# Sequence variants of a minibinder against a DUF4440 protein

The target is a DUF4440 domain-containing protein from Bacteroidota: MDNKLTENSILEQENKLHSAIKNGNITALDQLLHDDLLFILPSGETITKEMDLNTYRNGALKVDELLPDIEKLNIIDDMAVITLSIKLSGKFNDVPFEASYRYIRVWKKFGDGIKVIGGSGIAIR

The starting design is a 94-residue helical minibinder: MSYEEQVQAITKKMKELYYQTEEAIKAEDYERALELWRKLYSQAELLKALFVSAGKAGDNARYLDILFDSANQLRTRIKDLRNIARGGSPGEDN

This is the structural model for those sequences.
């Protein structure tokens, strides 16, 4: 029984995460994010899973484009550390936005799936 | 005015200022675009302050990051277009 993490399994999870963000899919986000997740936003603010999910629940954020660029991916036992950049565009309360971020994200394999346990982002440009 | 009404009022003003800034850019009036952008940025700061005072900053933290990063990119775009229009000339003595 070999359920080792692979690069392809993490790339699949990243694709699911990006699709869930683009579609505002709360059920998918809930499954991809660990309940005890901590994330540091570019502003320096620490957010929890529930705070992050609330961004998508009110329906005010609409993502039109989300373009990832994977930089580096390391598998470390049952965890993975990935860096990537994301360009996104859309609307919030009908105000257009464009933003570019560089992220580090940590994934961990659990019995019920591979989930984000932490990360941080910075604004670029 | 309720919290929700204040959020809507600020957001409506930001939308108006965003489109006015874009119209100024299209007219190649980059000084006017920067003036309008400063008003837009001021409204974004007001929205952040409202979220903080209402205890809602955490629930809007990712939105605020997107908002300010997008505003900063808009300023950069205006400044870049102005520099191109000036032909890279230093100051007004050109």

The site combines target strand residues, including L41, L61, F92, F97 and Y101, with a helix bearing D52, N54 and T55 and a loop containing P42 and S43. Binder helix 3 lies across this surface, while helix 1 meets target N93, D94 and P96. All structures and binding changes described here are computational predictions, not experimental observations.

Each mutant is compared with the parent sequence, meaning the best design up to that point. Mutations always refer to the binder and are carried forward only where stated.

## Helix 3 and the target strands

Predicted binding by the R62Y mutant trails that of the parent sequence. Binder R62 lies against target L41 and T55 and forms a salt bridge with D52. Tyrosine touches all of these and target I47 but cannot pair charges. The lost salt bridge may contribute, or the rigid ring may simply fit less well than a flexible chain.

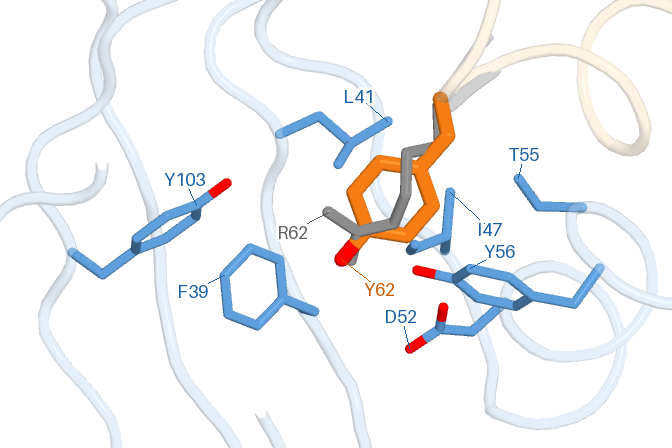
R62Y, with the old side chain in gray, the new one in orange and target residues, including L41, I47, D52 and T55, in blue. Each close-up shows one of several predicted models, with close polar atoms joined by dashes; only those that persist from model to model count as bonds in the text.

D65I seems to hurt binding in the model. Binder D65 rests against target L41 and P42 and hydrogen bonds to the side chain and backbone of S43. Isoleucine trades those bonds for packing against target S43 and Y101, and binder Y19 loses contact with target P96. The branched side chain apparently does not repay the lost interactions.

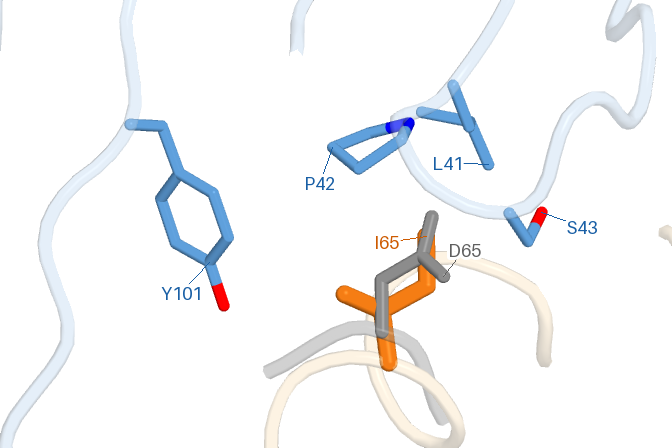
D65I beside target L41, P42, S43 and Y101.

Under D65M, predicted affinity is essentially unchanged. Methionine also gives up the hydrogen bonds and touches the same target residues as isoleucine, while binder K15 and Y18 gain contact with target V95. Its flexibility may allow packing good enough to offset the loss.

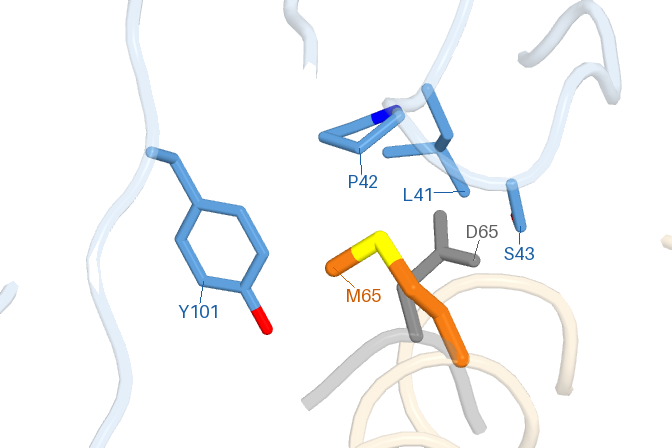
D65M with target L41, P42, S43 and Y101.

Computed binding by the Q73N mutant resembles that of the parent sequence. Binder Q73 only grazes target E98, A99, S100 and I124, whereas the shorter asparagine hydrogen bonds to the E98 backbone. Helix 1 gains contacts with target D94 and V95, but binder I66 and S70 lose their packing against target F97, so gains and losses may cancel.

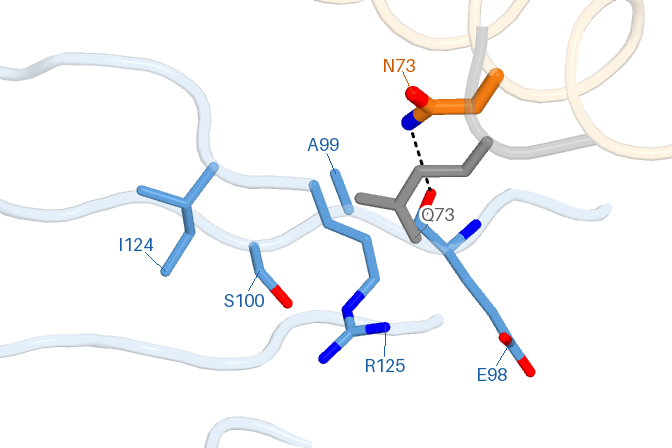
Q73N near target E98, A99, S100 and I124.

D69T is predicted to help binding greatly and is carried forward. At this helix 3 position, aspartate contacts only target Y101, while threonine also reaches A99. Elsewhere, binder Q73 gains a hydrogen bond to the target S100 backbone, and binder K15 a salt bridge with target D94. A likely explanation is that threonine avoids the cost of partly burying a charge and offers a methyl group to a nonpolar patch.

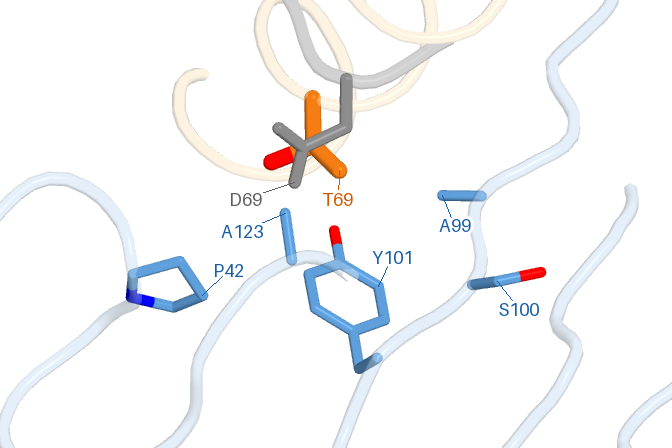
D69T among target P42, A99, S100, Y101 and A123.

Under D65Y, modelled affinity moves downward. In the new parent sequence, binder D65 hydrogen bonds to target Y101 and the S43 backbone. Tyrosine stays against target L41 and P42 but replaces those bonds with packing against Y101 and a hydrogen bond to Y103. As with isoleucine, a less adaptable side chain seems a poor exchange for the polar contacts of aspartate.

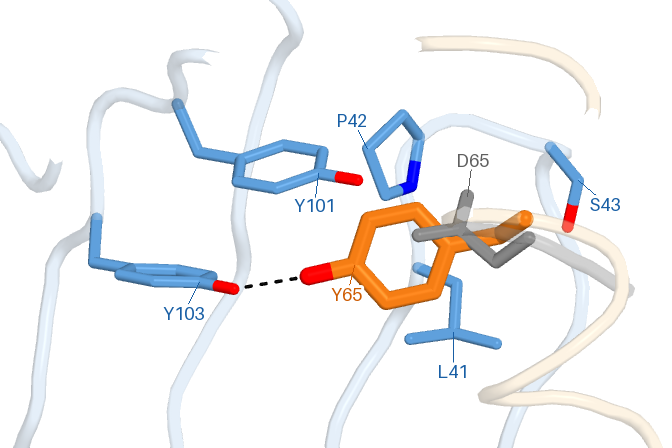
D65Y beside target L41, P42, S43, Y101 and Y103.

Predicted binding by the I66G+S70M mutant falls far behind that of the parent sequence. Binder I66 sits against target L88 and F97, whereas glycine merely skims F92 and Y101. Methionine at binder position 70 still touches target F97 but loses the serine's hydrogen bond to the E98 backbone. The binder's salt bridge with target D94, hydrogen bond to Y101 and packing against A99 also disappear. Both a hydrophobic gap and the lost backbone bond are plausible causes, and this mutant cannot separate them.

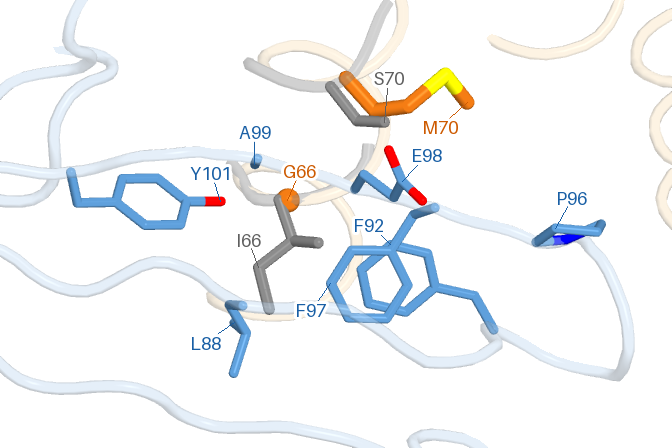
I66G+S70M with target L88, F92, F97, E98 and Y101.

## Helices 1 and 2 around target V95

K15A+L40F appears to help modelled binding, and both mutations enter the parent sequence. On helix 1, alanine gives up the lysine's salt bridge with target D94 and contacts V95 instead. On helix 2, phenylalanine also reaches target V95, where leucine had no stable target contact. Nonpolar cover for this valine may explain the gain, although the pair alone does not show which mutation matters.

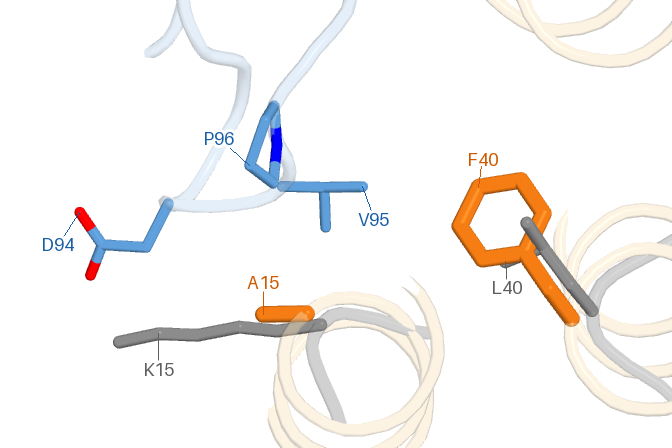
K15A+L40F around target D94, V95 and P96.

Under T11S, expected affinity stays about level. Binder T11 on helix 1 rests against target N93 and V95, and serine, lacking the methyl group, only brushes them. That packing seems to contribute little.

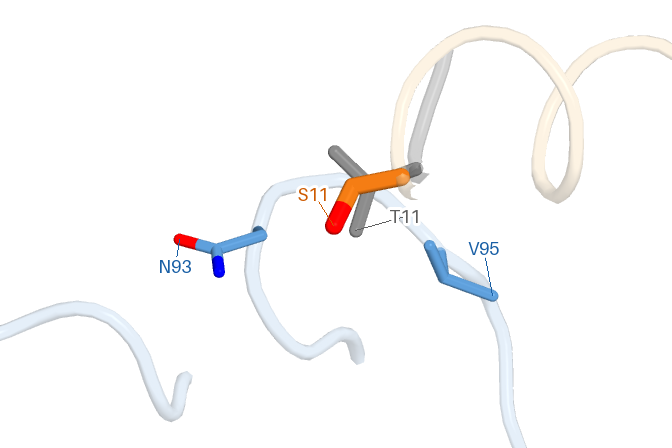
T11S next to target N93 and V95.

Computed binding by the A15K+F40Y mutant is comparable to that of the parent sequence. The restored lysine contacts target D94 in place of V95, and tyrosine makes only glancing contact with V95 and P96. Looser packing around the valine is thus tolerated, so those contacts do not fully explain the earlier gain.

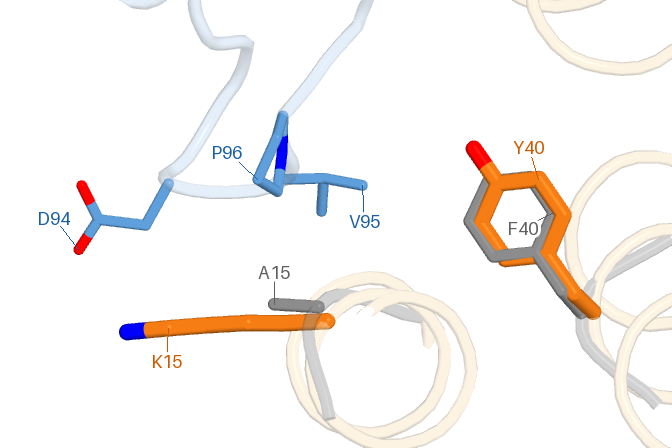
A15K+F40Y near target D94, V95 and P96.

## Helix 3 between target D52 and E98

R62L seems not to matter for predicted binding. Leucine keeps the arginine's contact with target T55 but loses the D52 salt bridge, and binder D59 no longer hydrogen bonds to target N54. The charge pair therefore looks dispensable, suggesting that the R62Y penalty owes something to ring shape or bulk.

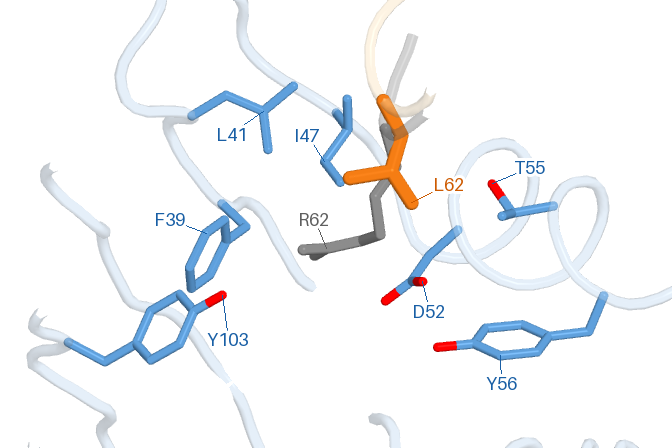
R62L among target L41, I47, D52 and T55.

Under S70F, predicted affinity drops sharply. Phenylalanine spreads over target P96, F97 and E98 but forfeits the serine's hydrogen bond to the E98 backbone. Binder T69 also loses contact with target A99, and binder Q73 with target S100, despite new contacts at target N54, N93 and D94. The ring probably holds this part of helix 3 away from the strand.

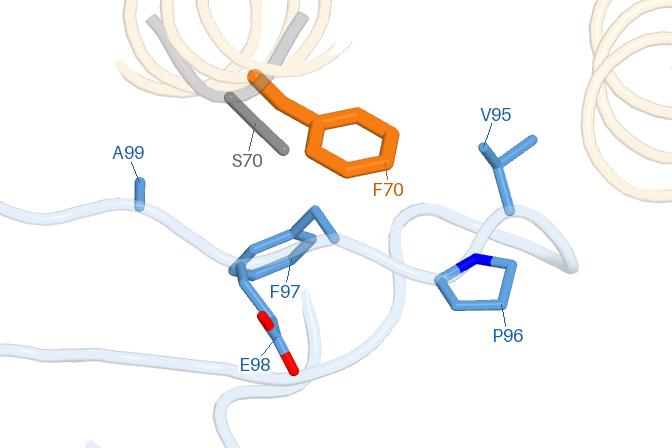
S70F against target P96, F97, E98 and A99.

Modelled binding by the R62D+T69S mutant is weaker than that of the parent sequence. Aspartate hydrogen bonds to target T55 but puts a negative charge near D52, where arginine formed a salt bridge. Serine retains contact with target Y101 and loses the threonine's contacts with A99 and A123. The hydrogen bond from binder D65 to target Y101 also disappears. Repulsion, reduced packing or both could be responsible.

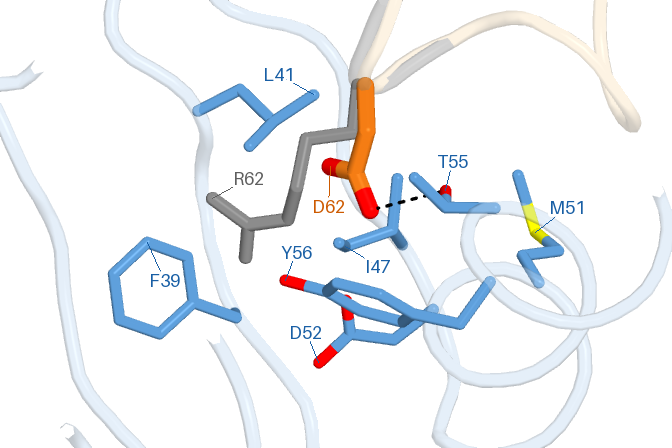
R62D with target L41, M51, D52 and T55.

M14Y+S70Y is predicted to hurt binding severely. On helix 1, Y14 keeps the methionine's contact with target V95 and adds packing against F92 and a hydrogen bond to N93, while binder T11 and F40 lose touch with that valine. Binder Y70 covers target P96, F97 and E98 without the serine's backbone hydrogen bond. The resemblance to S70F points to position 70, although the effect of M14Y is not isolated.

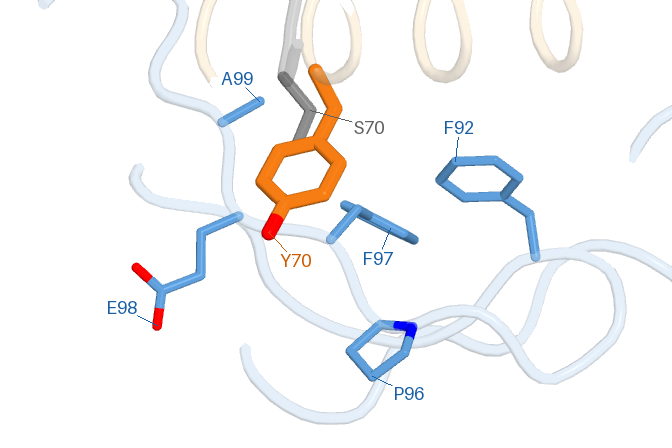
S70Y beside target F92, P96, F97, E98 and A99.

## The target F92 patch and the periphery

Under Y63I, computed affinity moves upward, and the mutation is retained. Tyrosine at this helix 3 position contacts only target F92, whereas isoleucine also engages T55 and L61. Binder T11 and L67 now meet target F92 as well, and T11 hydrogen bonds to target N93. The compact aliphatic side chain probably fits this largely nonpolar patch better and lets neighboring residues settle closer.

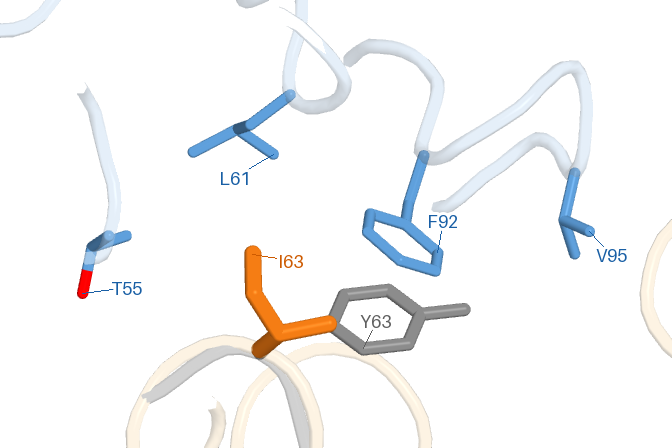
Y63I among target T55, L61, F92 and V95.

Predicted binding by the L67I+T76E mutant is close to that of the parent sequence. Isoleucine preserves the leucine's contact with target F92. Farther along helix 3, glutamate forms a salt bridge with target R125, which threonine scarcely reaches. Competition from water may leave such a peripheral charge pair with little net value.

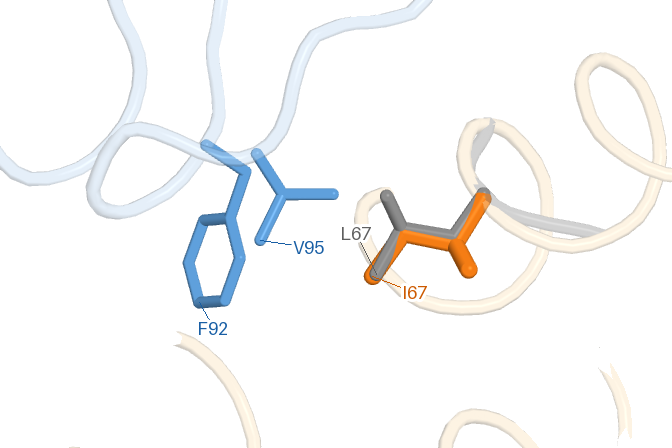
L67I next to target F92 and V95.

A15K+E92D appears to make no difference to modelled binding. Lysine again contacts target D94 where alanine touched V95, and binder loop position 92 has no persistent target contact with either side chain. Since lysine is tolerated in both mutants that restore it, L40F is the likelier source of the gain from K15A+L40F.

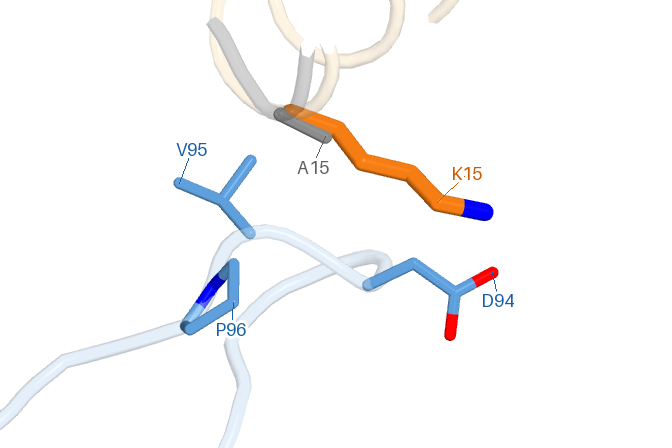
A15K near target D94, V95 and P96.

## The complete interface

The best design carries K15A+L40F+Y63I+D69T and is predicted to bind far better than the starting design, with a confidently modelled interface.

Its sequence is: MSYEEQVQAITKKMAELYYQTEEAIKAEDYERALELWRKFYSQAELLKALFVSAGKAGDNARILDILFTSANQLRTRIKDLRNIARGGSPGEDN

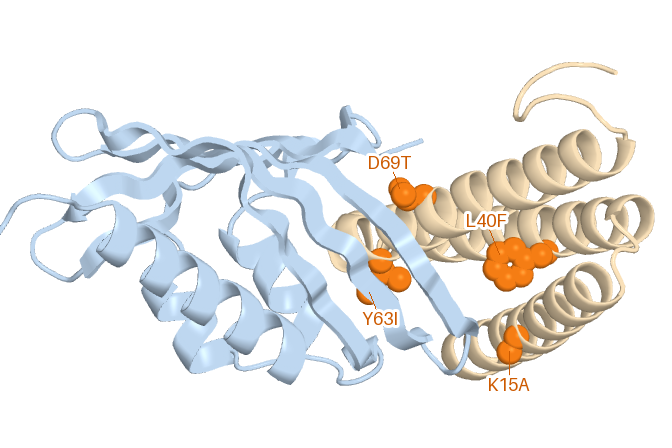
The final complex, with the target in pale blue, the binder in pale orange and the side chains from K15A, L40F, Y63I and D69T as orange spheres.

The predictions favor an interface carried by compact side chains on binder helix 3. The clearest preferences are threonine over aspartate at position 69, against target A99 and Y101, and isoleucine over tyrosine at 63, against target T55, L61 and F92. Binder position 70 favors serine, which is small and hydrogen bonds to the target E98 backbone. Paired mutations give less direct support for a hydrophobic residue at 66, against target L88 and F97, and an aromatic one at 40, near target V95.

Binder position 65 accepts hydrogen-bonding aspartate or flexible methionine, and 62 accepts arginine or leucine. Positions 11, 15, 67, 73 and 76 tolerate the alternatives tried. The predictions argue most strongly against bulk at 70, and also against isoleucine or tyrosine at 65 and tyrosine at 62. With less certainty, they disfavor a negative charge facing target D52 and the loss of nonpolar packing at binder positions 66 and 69.